Minibinder mutations against flagellar assembly factor FliW

The binder covers a broad surface of Actinomycetes FliW, where patches of leucine, valine, proline and phenylalanine lie among acidic loops. The starting design, an 80-residue minibinder, lays two helices across this surface and pairs a strand with an extended stretch of target backbone. All structures and binding outcomes here are computed by a model, not measured.

Target sequence: MVAMPAIPAIELVQPLPGFPDRRQFALVQLDEDGVLCQLQSLEDPELRFLVMSPVPFFPDYAPEVADDVVEDLRITSPDDVVVLLVLNAGESLATTTANLMAPVVVNTSTLRARQVILDDPALPLAAPLVA

Starting binder sequence: HNYGNFKGMTEEEIEELIEEIIEIIRKILKETGLAEPFRKMAERIQAGITGLGEDDPIKAELLPDGRLRVYNKYTYRRLQ

This is the structural model for those sequences.
Amino acid sequence: MVAMPAIPAIELVQPLPGFPDRRQFALVQLDEDGVLCQLQSLEDPELRFLVMSPVPFFPDYAPEVADDVVEDLRITSPDDVVVLLVLNAGESLATTTANLMAPVVVNTSTLRARQVILDDPALPLAAPLVA
Amino acid sequence: HNYGNFKGMTEEEIEELIEEIIEIIRKILKETGLAEPFRKMAERIQAGITGLGEDDPIKAELLPDGRLRVYNKYTYRRLQ
């Protein structure tokens, strides 16, 4: 049985709220196609966050990343950028939501990442995955 | 804000939720034809190969004001 592949370690250049001492994470693929992953702390084995690509669930989502984030992540090519939504796990699928206001932006070349609060106040903090 | 650290859930509950999400992802990707593009993108990132490929489901473009827009390649329409 082939184990699910692991994605290389990511440095969060700004820590997630509530976890100021956790900066090094592995991005571990959970589904066979790499849509759903977990950010697994390399510093704390009990700390993990469920993240996913917005594409299957939010096809019209088109975040605009500010130039200070581009500089902070050392993005030199638009082709190096990936966006991941942090999920708020509910007791069931029906109560699980995604934070479209504050995605994690990853530079796949430098492996630097940052959770970014976007400028659009209409973006939901807790968008349901299912209607 | 609590981010997906699973506080208040048992491991069994977490595993069941993950399996439900995976099943819906599989269905959506089959219906949209995006499974292979996603898998190939994830494999390149995991192998340390930089740059989005032509078939990747995500694109990014540099805006005139220096911001970066990241979007679904197949559904987003830019203004001409």

Mutations are always in the binder. Each mutant is made from and compared with the parent sequence, meaning the best design up to that point.

L17A+G51V underperforms the starting design in silico and is dropped. In the binder's first helix, L17 rests against target A89, S92 and L93, contacts that the shorter alanine loses. Binder loop residue G51 has a backbone hydrogen bond to target D80, whereas valine only grazes target D79 and D80. The salt bridge from binder E11 to target R48 also disappears. Lost packing or a less adaptable loop could be responsible.

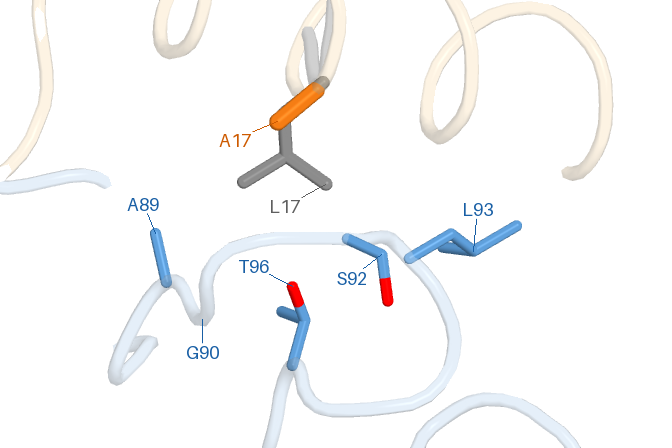
L17A beside target A89, S92 and L93, with the old side chain gray, the new one orange and target residues blue. Throughout, dashed lines are the polar contacts of just the one model drawn; the text goes by what most predictions agree on, which may be fewer bonds.

T50P ranks about level with the parent sequence and is not kept. Threonine and proline both lie against target S109, which suggests that this binder loop can accept a more rigid backbone and do without the hydroxyl.

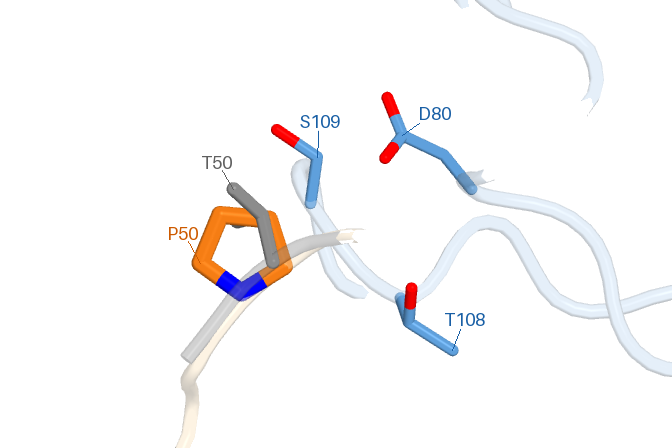
T50P with target D80, T108 and S109.

I45F+T50P is a better predicted binder and becomes the parent sequence. On the binder's second helix, I45 touches target I7 and T108, while phenylalanine reaches across target P8, L27, T108 and L111. Binder P50 stays against target S109, and the backbone hydrogen bond of binder G51 moves from target D80 to T108. Since T50P alone makes little difference, the gain probably comes from the aromatic ring covering this largely nonpolar patch.

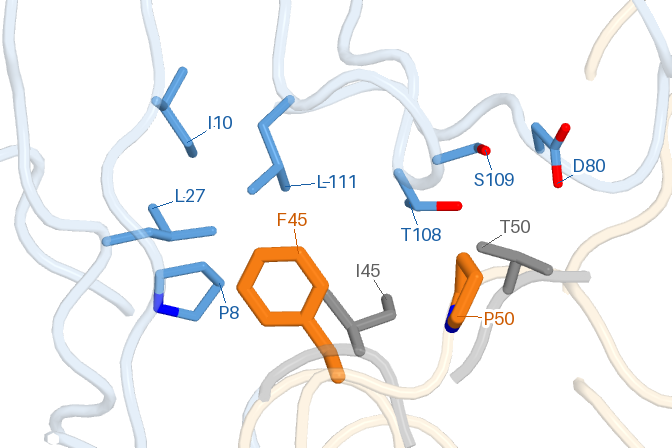
I45F+T50P with target P8, L27, T108, S109 and L111.

Y76L leaves the prediction essentially unchanged, so the parent sequence stays. The tyrosine, in the binder's third helix, leans on target A62, but leucine finds no lasting partner. Packing of binder I58 on target V55 and of binder T75 on target P59 also lapses, apparently at little cost.

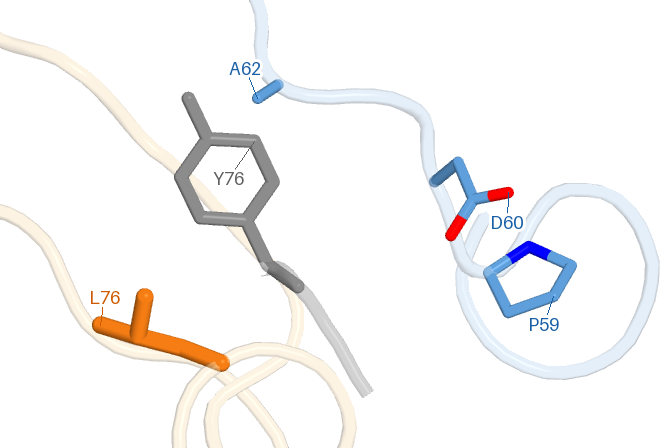
Y76L with target P59, D60 and A62.

N72S comes out ahead in the prediction and is carried forward. At the end of the binder's second strand, asparagine contacts target V55, while serine fits against both V55 and P59. The smaller polar side chain may settle more easily beside these nonpolar residues. The gain comes even though binder T75 loses its hydrogen bond to the target P59 backbone and binder Y76 leaves target A62.

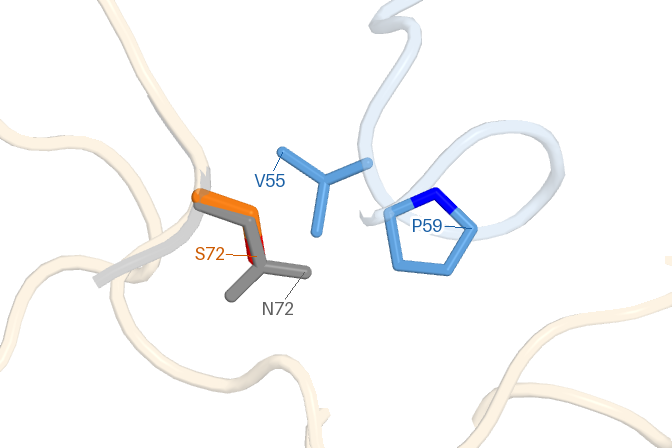
N72S with target V55 and P59.

F6M+F45Y is expected to be a weaker binder and is set aside. Methionine at binder position 6 keeps the contact with target L50 and adds A89. Tyrosine at position 45 retains target L27 but loses P8, T108 and L111. Its hydroxyl may be hard to accommodate in that nonpolar patch, although an effect of F6M cannot be excluded.

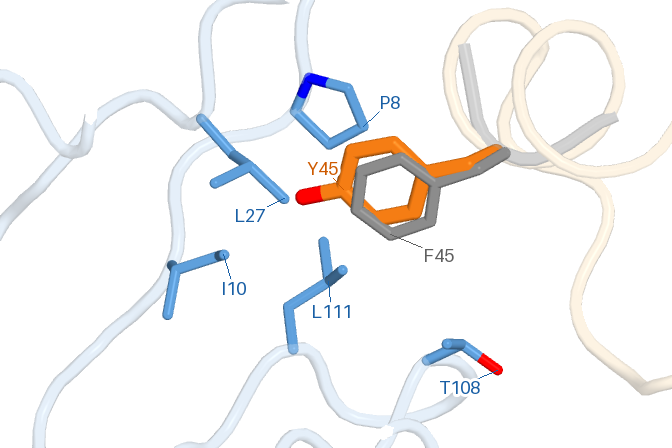
F45Y with target P8, L27, T108 and L111.

L52F ranks lower than the parent sequence, so leucine stays. Both residues touch target D79 and form a backbone hydrogen bond with it, and phenylalanine also reaches target V81. Meanwhile, binder G51 switches its hydrogen bond from target T108 to D80, and binder L68 loses contact with target V70. The bulky ring may gain its extra contact at the expense of neighboring packing.

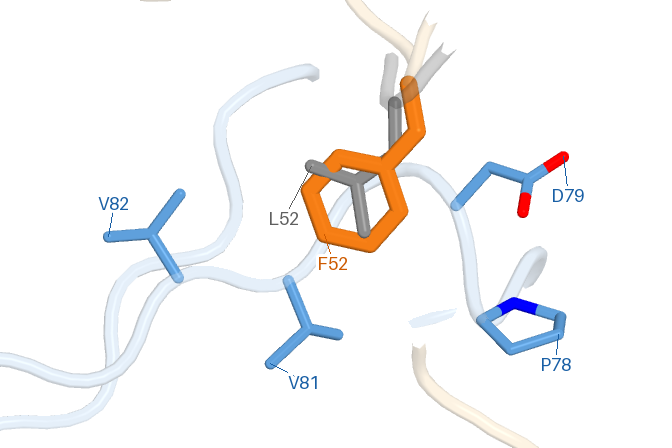
L52F with target P78, D79, V81 and V82.

E20K+R26E performs about as well as the parent sequence in silico and is not adopted. Binder E20 lies against target L93 and hydrogen-bonds to its backbone, while lysine only brushes it. Reversing the charge at binder position 26 removes a salt bridge to target E32. These polar interactions seem to add little net benefit, perhaps because water competes for them.

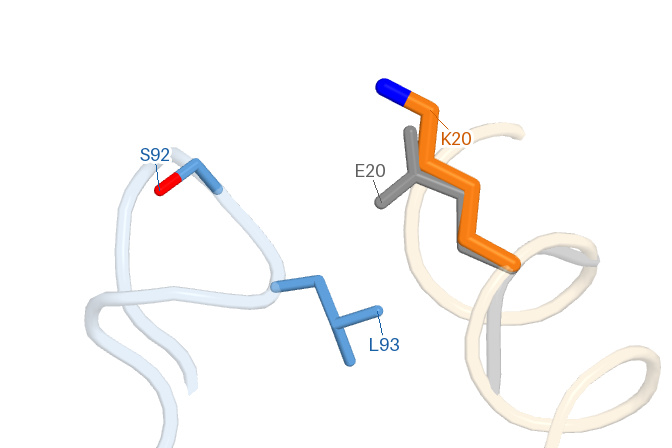
E20K with target S92 and L93.

With L52M+L63F, predicted binding holds steady and the parent sequence is retained. Methionine preserves leucine's interactions with target D79, while phenylalanine at binder position 63 gives up the contact with target E64. Binder G51 again switches from target T108 to D80, so that switch alone is unlikely to explain the L52F result. A flexible chain may simply fit position 52 more easily than a ring.

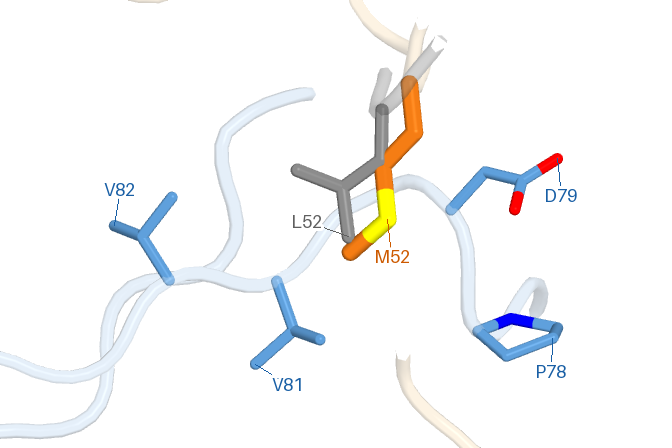
L52M with target P78, D79, V81 and V82.

G4F+E61M ranks alongside the parent sequence and is not taken further. Binder G4 only skims target R48, F49 and L87, and phenylalanine manages just a glancing contact with R48. Glutamate and methionine at binder position 61 both sit at the fringe of target P78. Neither hydrophobic replacement finds a surface to pack firmly against.

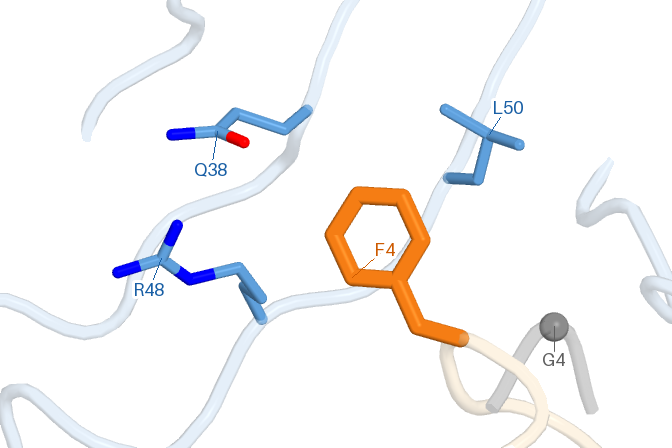
G4F with target Q38, R48 and L50, the old binder superimposed on the new pose.

L52F+R78K is a poorer predicted binder and is discarded. Binder F52 keeps its backbone bond to target D79 and spreads onto V81 and V82, while binder L68 again loses target V70. Binder R78 rests on target P59, but lysine has no stable contact. Because L52F also underperforms alone, it may be enough to account for this result, leaving the effect of R78K uncertain.

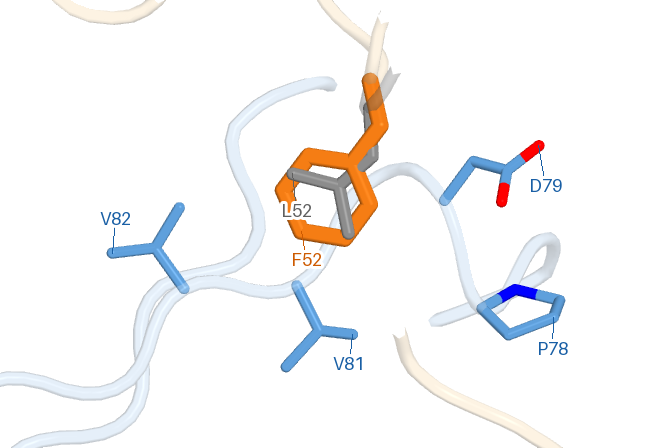
L52F shown near target P78, D79, V81 and V82.

G51Y comes out behind in the prediction, and glycine is retained. The backbone hydrogen bond from binder G51 to target T108 is lost, and tyrosine makes only faint contact with target D79, D80 and T108. Together with the earlier mutant containing G51V, this suggests that the loop benefits from glycine's small size or its unusual backbone freedom.

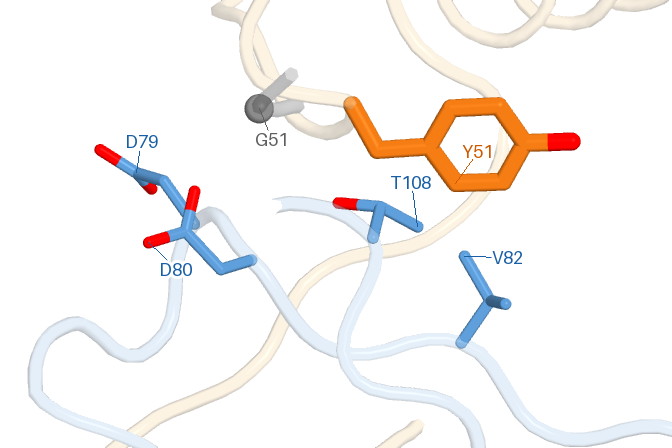
G51Y with target D79, D80 and T108.

I24K+L29M makes no appreciable difference in silico and is not kept. Lysine at binder position 24 maintains isoleucine's contacts with target F57 and L93 and adds V130, plausibly using the hydrocarbon part of its side chain. Methionine at position 29 holds on to target P56 but lets go of D33 and V35. Both mutations may be tolerated, or their effects may cancel.

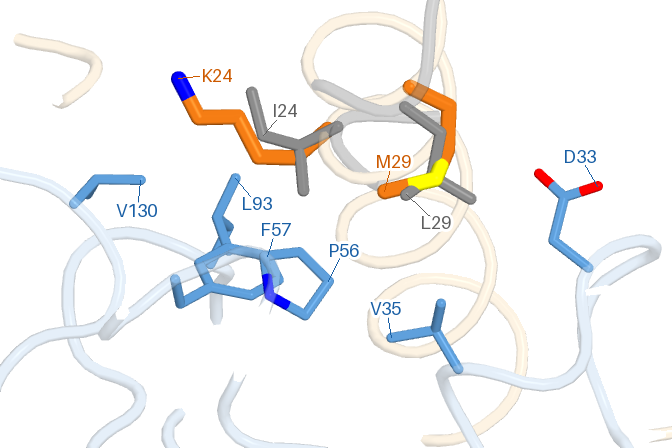
I24K+L29M with target D33, V35, P56, F57, L93 and V130.

Y71M+K73A outperforms the parent sequence in silico and replaces it. Methionine at binder position 71 touches target A62 as tyrosine does, and neither lysine nor alanine at position 73 has a persistent target contact. Nearby, binder S72 trades its packing on target P59 for a hydrogen bond to that residue's backbone, and binder T75 regains its own bond there. The junction between the binder's second strand and third helix may sit more favorably, but neither mutation can be credited alone.

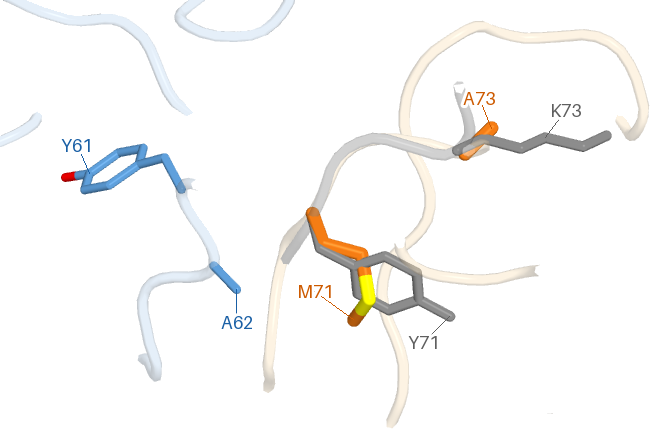
Y71M+K73A with target Y61 and A62.

I22L+R67G is predicted to bind about as well as the new parent sequence, which stays in place. Leucine at binder position 22 keeps the contact with target D31 and adds L36. Glycine at position 67 gives up arginine's salt bridge to target E64 and its packing along E64, V65 and A66. The contacts do not clearly explain why this loss costs so little, though the leucine might compensate.

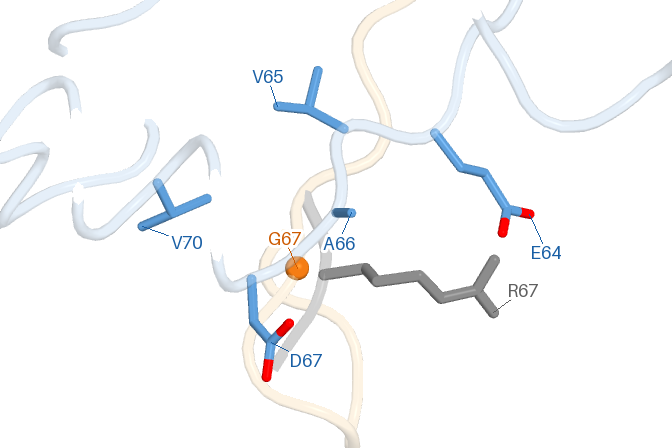
R67G with target E64, V65, A66 and D67.

For I22K, the ranking is about the same, and isoleucine is retained. Lysine still lies against target D31, and it also touches target L30 and hydrogen-bonds to its backbone. A positive charge is chemically reasonable beside this acidic loop, yet the added interactions bring no predicted advantage.

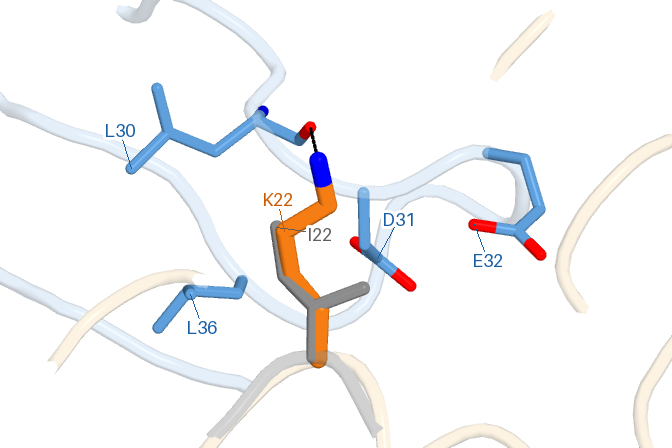
I22K with target L30, D31 and E32.

K40R is neutral in the prediction and is not carried forward. Neither side chain engages the target steadily from this position in the binder's second helix, and the charge is conserved.

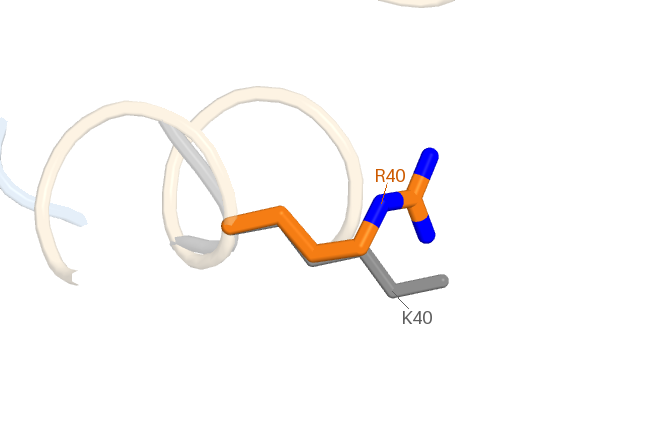
K40R, with no target residue close enough to be drawn.

H1N comes out roughly even with the parent sequence in silico and is not adopted. Histidine at the binder's N-terminus scarcely reaches target E46, and asparagine has no consistent contact, so there appears to be little interaction to lose.

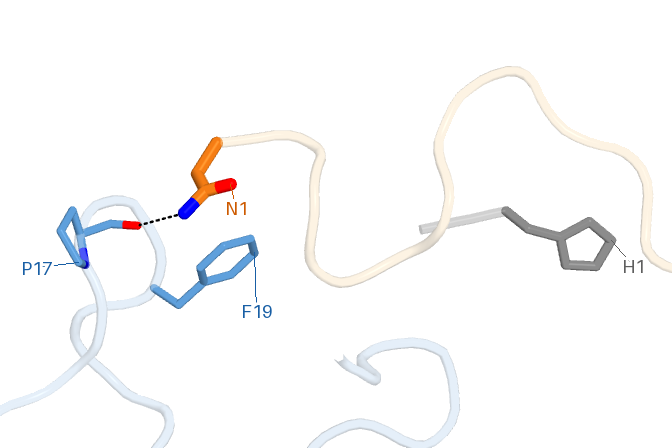
H1N with target P17 and F19, the old binder superimposed on the new pose.

The best design overall carries I45F+T50P+Y71M+N72S+K73A. It ranks far higher than the starting design, and its interface is predicted with confidence.

Final binder sequence: HNYGNFKGMTEEEIEELIEEIIEIIRKILKETGLAEPFRKMAERFQAGIPGLGEDDPIKAELLPDGRLRVMSAYTYRRLQ

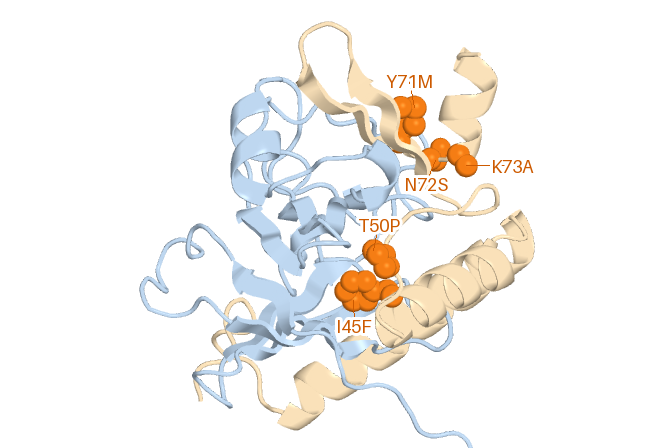
The whole final complex, with the target pale blue, the binder pale orange and side chains that differ from the start as orange spheres.

Against FliW, the predictions favor broad nonpolar packing supported by backbone hydrogen bonds. In the modelled complex, binder I21, I24, I25, I28, L29 and F38 cover the surface around target V35, L36, P56 and F57, and binder L17 lies against target A89 and S92. Binder L68 and V70 add hydrophobic packing while pairing with the backbone of target V65 and P63. Most of these positions are never mutated, so their importance is inferred from the structure.

The clearest predicted preferences are for phenylalanine at binder position 45, facing target P8, L27 and L111, and for a small serine at binder position 72, beside target V55 and P59. Binder M71 and A73 are favored as a pair. In the binder loop near target D79, the predictions favor glycine at position 51 and leucine or methionine at 52. They argue against bulky residues at 51 and phenylalanine at 52 and, less certainly, against tyrosine at 45 and alanine at 17. The salt bridges from binder R26 and R67 appear dispensable in the mutants tried, and extra contacts alone do not reliably make a better predicted binder.